The target was a HAD family phosphatase from Bacteroidota.

Target sequence: MTDQFITPPFGVLFDMDGVIIDSNPFHKICLERFFKKHQIYLSEANLVQRVYGRRNVEWIPYVFGRSLTPEEIQQYAEEKEQMFRKLYKDAIQPVEGLSEFLARLQEARIPCAIATSAPKANLNFTLSHTHLGHFFQAVIYDEMVANGKPNPEVYLKAASTIGLPPKKCLVFEDSLSGIEAGKEAGCIVIGITTSHSYQELHRADLTIDNFTQLKPTTLQPLFNNIKQH

Starting binder sequence: SVSDLTPEELKKINEEIFKKLLEIFRESKEAAKIEFKKLIKEDIELAQRELRFIMRYVEKNPGNEDAKKLFVFLFEVKR

Co-folded model of the target and the binder:
Amino acid sequence: MTDQFITPPFGVLFDMDGVIIDSNPFHKICLERFFKKHQIYLSEANLVQRVYGRRNVEWIPYVFGRSLTPEEIQQYAEEKEQMFRKLYKDAIQPVEGLSEFLARLQEARIPCAIATSAPKANLNFTLSHTHLGHFFQAVIYDEMVANGKPNPEVYLKAASTIGLPPKKCLVFEDSLSGIEAGKEAGCIVIGITTSHSYQELHRADLTIDNFTQLKPTTLQPLFNNIKQH
Amino acid sequence: SVSDLTPEELKKINEEIFKKLLEIFRESKEAAKIEFKKLIKEDIELAQRELRFIMRYVEKNPGNEDAKKLFVFLFEVKR
Repeated sequence: MTDQFITPPFGVLFDMDGVIIDSNPFHKICLERFFKKHQIYLSEANLVQRVYGRRNVEWIPYVFGRSLTPEEIQQYAEEKEQMFRKLYKDAIQPVEGLSEFLARLQEARIPCAIATSAPKANLNFTLSHTHLGHFFQAVIYDEMVANGKPNPEVYLKAASTIGLPPKKCLVFEDSLSGIEAGKEAGCIVIGITTSHSYQELHRADLTIDNFTQLKPTTLQPLFNNIKQH
Repeated sequence: SVSDLTPEELKKINEEIFKKLLEIFRESKEAAKIEFKKLIKEDIELAQRELRFIMRYVEKNPGNEDAKKLFVFLFEVKR
């Protein structure tokens, strides 16, 4: 009964790749193999700008440099993602300290959600292999949004689903486009250096290396000041 | 550069910056803001690491209200 009258102090919205799991090195290996198979050659700058953190429907037509049918896009997407899941399955684990951080959030009754550019199949793969699904009140994945990061849609939908305004939500992100999405949604954004340097993540409000560097109790005062602005 | 520093050297630098900012903050919030914005402009990575350092100090020293107020203040300056 008391729970229905208590508003949580804030909510937490997690990106998946680079935040929940340090998957981007494996995505990189998989993409290199996929590109070699399809005779695609891209600079690291193009990968950073057009591929990493982007939805499959966005990067696939770009890298092939031609019109593709929706069916071709989906076939290439599934080919790449099946390669990734096979490669990663024996190495998949949460980012350091995440399981403990999620447990502390749950103990404090702080709701959390996943907001990812990844397809549903990769979300299911991640949750089934890390066993973290019970911590999340909501999951928002690629098929559930019309617009990808840096558009704020995925974070707005995640915040709405856990019943909190974006200004009372904190985003964990590893990508430049994801940081922009979280800030455009009106959230506090914490950057994680799994994929980018401190300097590259300078637009985040705070930057950490992993979840051992953060306690939920230290975050609550940050939302008291936001109410007053 | 921060990349050229050992972990011990970086910790000492963060501790000295923290002590300076805390002393300035106790006297003037505006002076602390100016000093921290100067750090952001000169070395954004060091500023980001300093903010994390102060956060961890507050976690370890929850009775130090001045450190807590400094952390929240500098967070808002960065933001």

Every structure and every judgment of binding here came from computational prediction, not from measurement.

## Variant 1: R49K, R52K, F75K, K78M

In the starting binder, the first parent, R49 on helix 3 lay against target Y198. Binder R52 hydrogen-bonded to target Y198 and Q213, rested on I208 and formed a salt bridge with D209. On binder helix 4, F75 covered target I188, D205 and L222, and K78 hydrogen-bonded to the backbone of target H202 and A204.

The variant was a far poorer predicted binder and could not be placed reliably on the target. With the substitutions made together, none could be singled out.

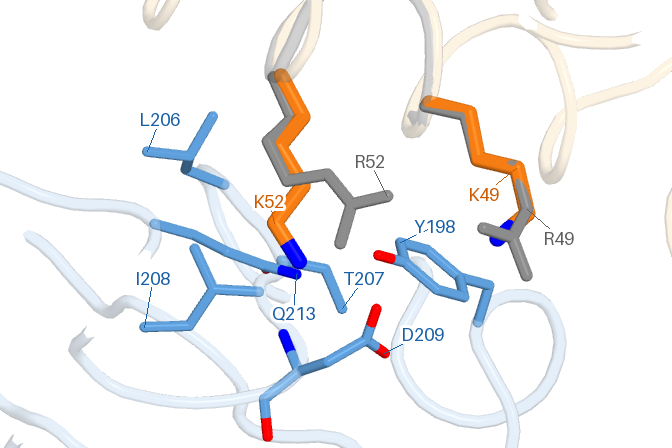
R52K and R49K, laid onto the parent's pose near target Y198, I208, D209 and Q213, with old side chains gray, new ones orange and target residues blue. Here and below, any dashes link polar atoms that lie close in one sampled model; only those that persist from model to model count as bonds in the text.

## Variant 2: Q48T, E59Y, E76H, K78V

Binder Q48 lay against target Y198 and H202, hydrogen-bonding to T207 and the Y198 backbone. E59 hydrogen-bonded to target T218 and the K215 backbone, E76 grazed target L222, and K78 held the target backbone at H202 and A204.

This set was predicted to impair binding severely, and no dependable pose emerged. Threonine and valine may have been too short to replace Q48 and K78, and valine's side chain cannot hydrogen-bond.

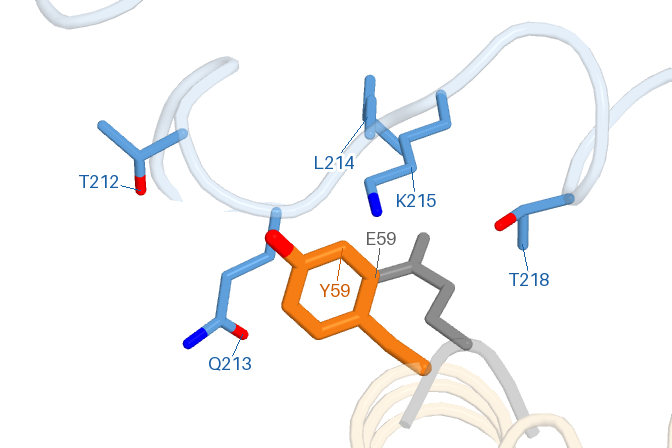
E59Y beside target Q213, K215 and T218.

## Variant 3: F75K

This substitution changed only the binder ring that covered target I188, D205 and L222.

The variant was predicted to bind much more weakly, and its position was uncertain. Although lysine might have paired with D205, the largely nonpolar patch probably needed a broad hydrophobic side chain. F75K alone could therefore have accounted for the result of variant 1.

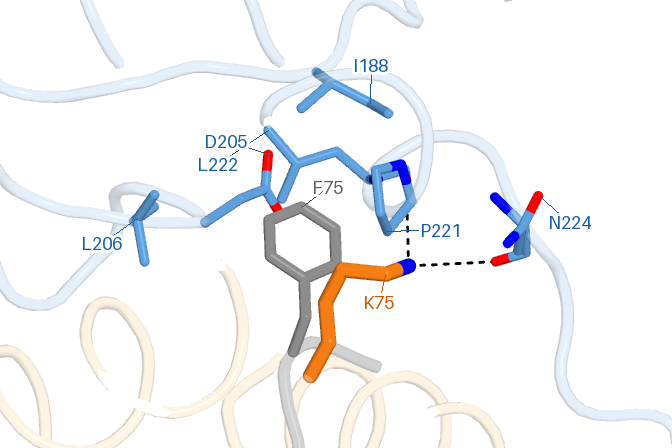
F75K with target I188, D205, L206 and L222.

## Variant 4: K68V

Binder K68, on helix 4, leaned against target P221.

Valine was expected to reduce affinity sharply. It still touched P221, so the contacts did not explain the drop. Valine is short and branches at its β-carbon, which suits helices poorly, and either feature may have mattered.

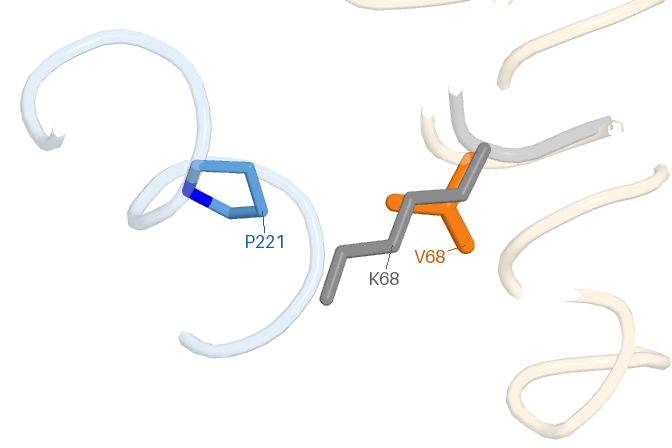
K68V next to target P221.

## Variant 5: E76H

Binder E76, on helix 4, made only glancing contact with target L222.

The result was a poorer predicted binder. H76 gained a hydrogen bond to the L222 backbone, but on helix 3, binder E45 and Q48 both lost their hold on target Y198. The gain at one edge of the interface apparently did not cover the loss at the other.

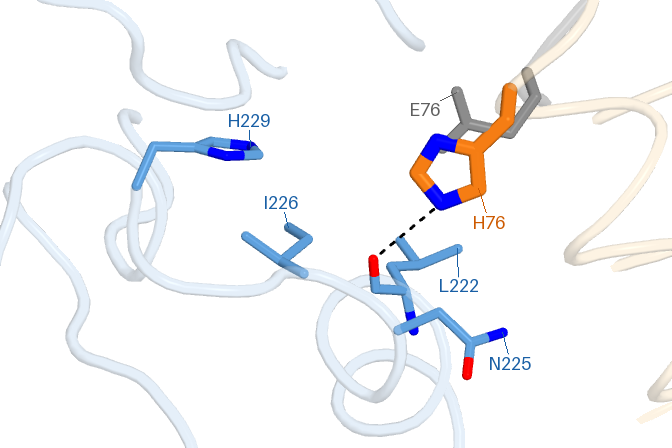
E76H with target L222, N225, I226 and H229.

## Variant 6: R52H, E59R, E76Y, R79F

Binder R52 made polar links to target Y198, D209 and Q213, and E59 to target K215 and T218. E76 brushed target L222, while the binder's last residue, R79, formed a salt bridge with target D205.

Together these substitutions were predicted to impair binding greatly, leaving no trustworthy model of the complex. Removing the arginines paired with D209 and D205 may have contributed, as may putting a positive charge near target K215.

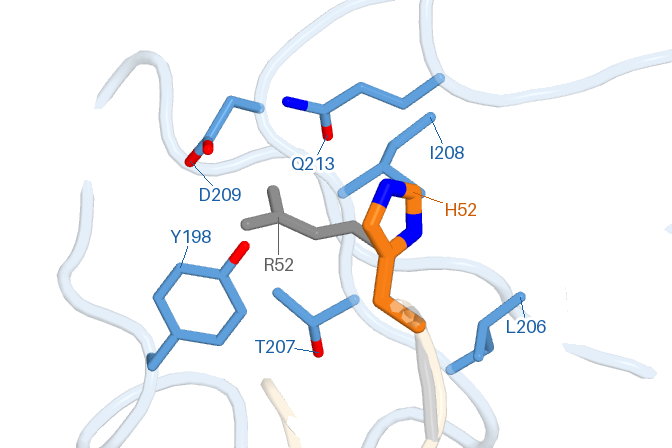
R52H, laid onto the parent's pose near target Y198, I208, D209 and Q213.

## Variant 7: E45K, L51F, R52A, E59M

All these positions lay on binder helix 3. E45 touched target Y198, L51 sat on target L206, R52 reached across target I208 to D209 and Q213, and E59 met target K215 and T218.

A much poorer predicted binder resulted, again without a reliable pose. Phenylalanine may have crowded L206, or alanine may have left I208 uncovered, but neither was tested alone.

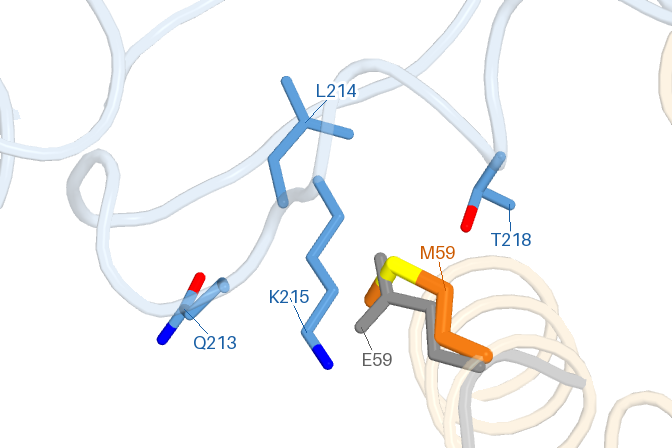
E59M, laid onto the parent's pose beside target Q213, K215 and T218.

## Variant 8: R56K, F71A, F75I, E76I

Binder R56 skimmed target Q213. F71 and F75 both rested on target L222, with F75 also reaching I188 and D205, and E76 lay at the edge of L222.

The variant was predicted to bind more weakly. It adopted a different pose, with I75 on target T218, I76 on target I208 and L214, and no lasting contact from K56 or A71. The two rings had probably helped fix where helix 4 sat.

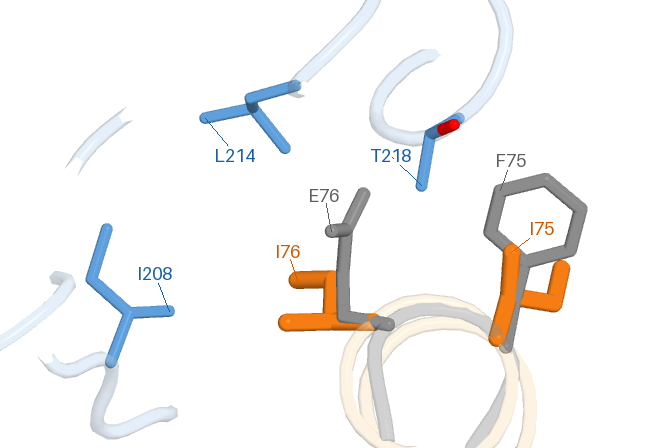
F75I and E76I, with the parent laid onto the new pose, near target I208, L214 and T218.

## Variant 9: F75L

Binder F75, spanning target I188, D205 and L222, was exchanged for a smaller side chain that was still hydrophobic.

This was expected to reduce affinity substantially. L75 kept only L222, and although binder F71 picked up target L206, R52 lost its polar links to target D209 and Q213. Hydrophobicity alone was evidently not enough, and the ring's size and flat shape probably mattered.

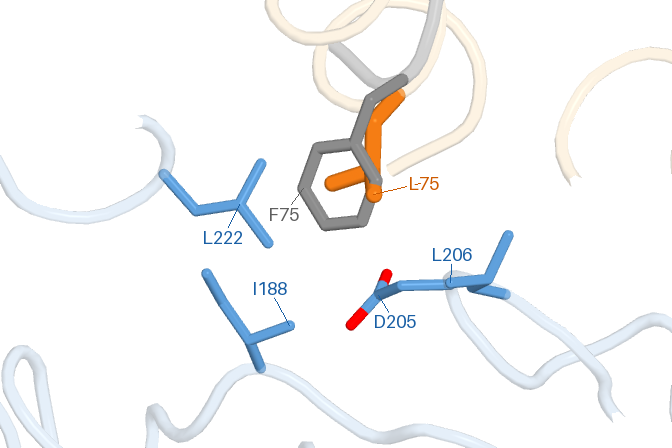
F75L with target I188, D205, L206 and L222.

## Variant 10: E59D, F75R

Binder E59 hydrogen-bonded to target T218 and the K215 backbone, while F75 lay across target I188, D205 and L222.

The pair was predicted to bind far more weakly. In a shifted pose, D59 touched target T217 and T218 without hydrogen bonds. R75 left I188 and D205 to hydrogen-bond with the backbone of target P221, L222 and N224. Binder Q48 moved toward target L206 and the T207 backbone, and R49 left target Y198. Given the single substitutions at 75, loss of the ring was the likelier cause.

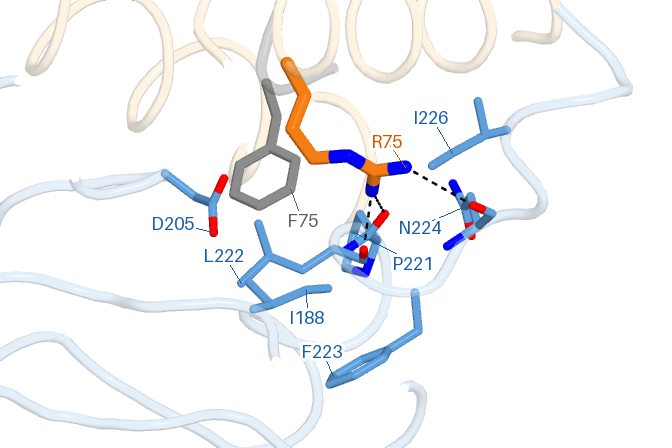
F75R with target I188, D205, P221, L222 and N224.

## Variant 11: E45D, E59D, F71Y, R79Y

Binder E45 touched target Y198, E59 met target K215 and T218, F71 rested on target L222, and R79 paired with target D205.

These changes were predicted to impair binding heavily, and the binder's placement was unresolved. Most looked conservative, but aspartate has less reach than glutamate and favors helices less, and tyrosine at 71 would bring a hydroxyl to a nonpolar contact. Losing the R79 salt bridge may also have hurt.

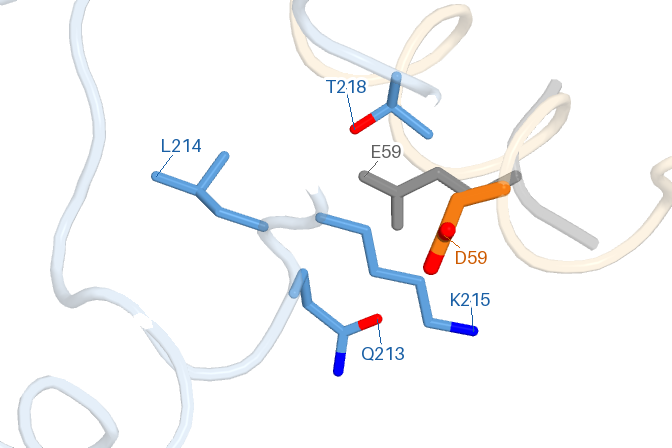
E59D beside target Q213, K215 and T218.

## Variant 12: E59S, V72E

Binder E59 was hydrogen-bonded to target T218 and the K215 backbone, and V72 on helix 4 touched target P221.

The variant was a better predicted binder and became the parent. The pose shifted, with S59 against target T218 and P221, and E72 against target N225. Binder I44 gained target Y198 as R49 lost it, while Q48 traded its earlier hydrogen bonds for one to the T207 backbone and contact with L206.

A small residue at 59 and a polar one at 72 may have let the helices settle more comfortably, though their effects were not separated. Q48 had moved similarly in variant 10, so that movement alone did not explain the gain.

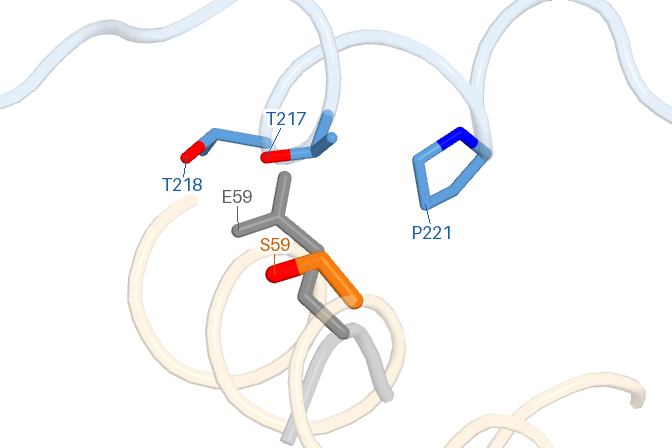
E59S, with the previous parent laid onto the new pose, near target T217, T218 and P221.

## Variant 13: E45H, K78E

Binder E45 and K78 had begun, respectively, against target Y198 and hydrogen-bonded to the backbone of target H202 and A204.

The pair was expected to reduce affinity drastically, and no convincing pose was found. Glutamate cannot donate hydrogen bonds to backbone carbonyls as lysine can, and it would bring negative charge near target D205. That made K78E a plausible cause, without clearing E45H.

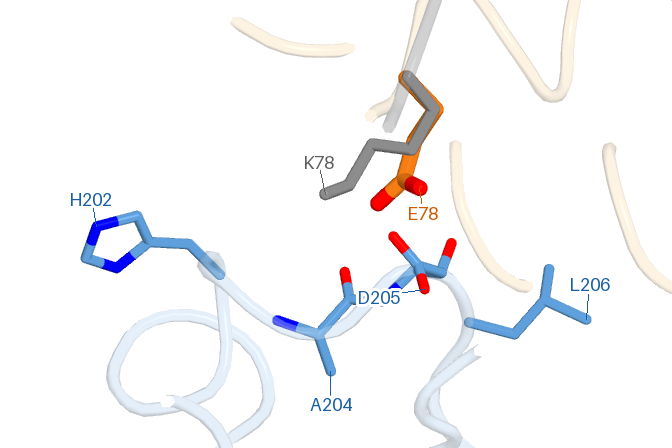
K78E, laid onto the parent's pose near target H202, A204 and D205.

## Variant 14: R52I

In the current parent, binder R52 hydrogen-bonded to target Y198 and the T207 backbone and lay on I208. It no longer paired with D209.

Isoleucine was predicted to improve binding and was carried forward. I52 gave up the hydrogen bonds and settled on target L206 and I208. These nonpolar strand residues probably suited a compact hydrocarbon better than a charged group that is costly to bury. Lysine, histidine and alanine would have offered less nonpolar packing, although they were tried only in combinations and in the earlier pose.

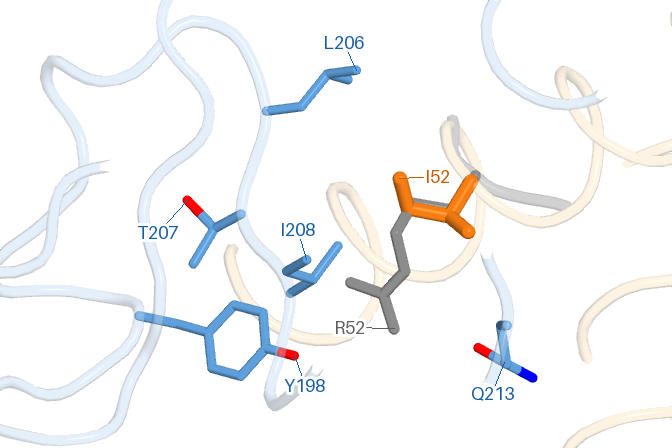
R52I with target Y198, L206, T207 and I208.

## Variant 15: E16K, I40L, R56I, K68L

Binder E16 on helix 1 and I40 on helix 2 had no persistent target contact. R56 now hydrogen-bonded to the backbone of target Q213, and K68 lay against target N224.

The variant was predicted to bind more tightly and became the parent. K16 and L40 stayed off the interface, I56 rested on Q213, and L68 on target P221. Binder M55 gained target T218 and E72 hydrogen-bonded to N224, while M55, V58 and S59 left P221.

Leucine is longer than the valine tried at 68 and better suited to a helix, which may have let it cover P221 to advantage. No substitution could be credited individually.

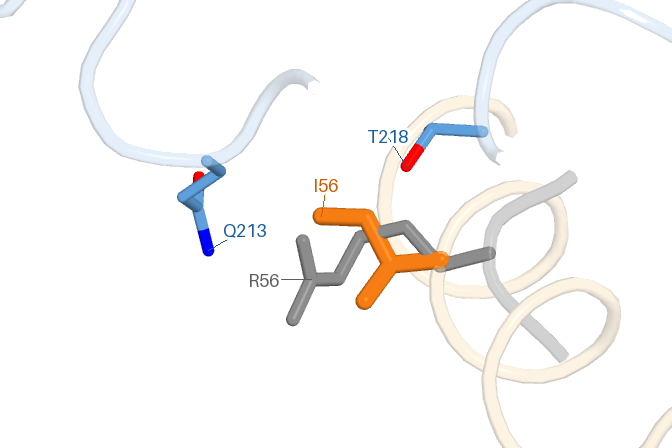
R56I beside target Q213 and T218.

## Variant 16: L51I, L68I, E72S, R79W

Binder L51 sat on target L206 and L68 on target P221. E72 hydrogen-bonded to target N224, and R79 formed its salt bridge with target D205.

The outcome was a far poorer predicted binder, so the parent was kept. I51 still touched L206, but I68 lost P221, S72 only brushed target N225, and W79 lay on D205 without a charge to pair with it. Binder M55 and V58 returned to P221, while Q48 lost its links to target L206 and T207, and R49 lost target Y198. The lost polar links and the β-branched side chains may both have contributed.

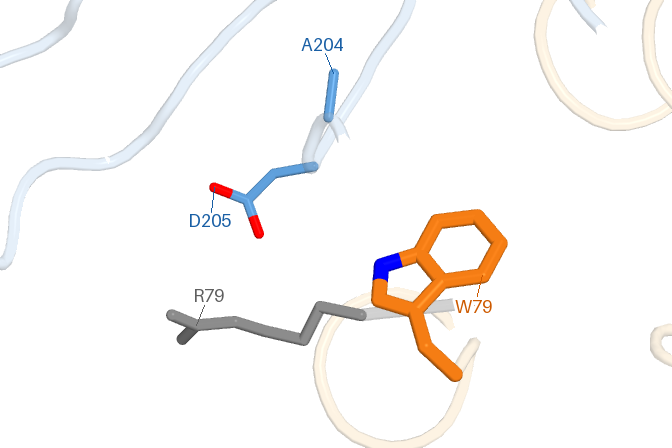
R79W, with the parent laid onto the new pose, near target A204 and D205.

## What the predictions favor

The best design was variant 15, carrying E16K, I40L, R52I, R56I, E59S, K68L and V72E. It had a confidently modelled interface and was a far better predicted binder than the start.

Final binder sequence: SVSDLTPEELKKINEKIFKKLLEIFRESKEAAKIEFKKLLKEDIELAQRELIFIMIYVSKNPGNEDALKLFEFLFEVKR

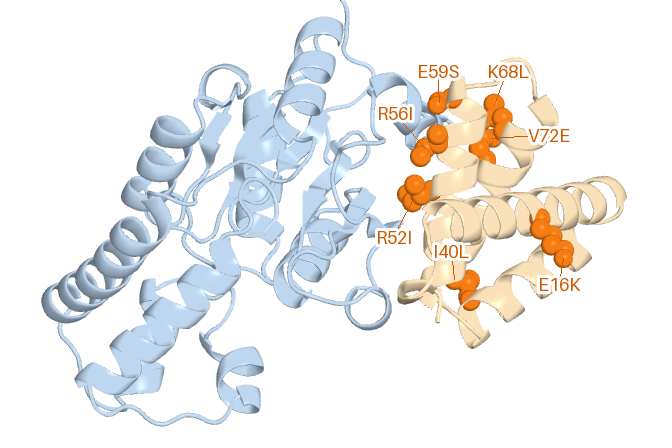
The final complex, with the target pale blue, the binder pale orange and side chains that differ from the start as orange spheres.

The predictions favored nonpolar cover for target I188, L206, I208, P221 and L222, supplied by binder L51, I52, M55, L68, F71 and F75. Single substitutions gave the clearest evidence, supporting phenylalanine over leucine or lysine at 75, and isoleucine over arginine at 52 in the shifted pose.

Around this core, the favored design kept long polar side chains: binder Q48 to target T207, R49 to D209, E72 to N224, K78 to the H202 and A204 backbone, and R79 to D205. It also placed a small serine at 59 against target T218 and an isoleucine at 56 against target Q213. These preferences were less certain, because the positions changed only in combinations.

The predictions argued against a smaller or charged residue at binder position 75, valine at 68 and histidine at 76. More tentatively, they disfavored isoleucine at 68 and removing the positive charges at 78 and 79.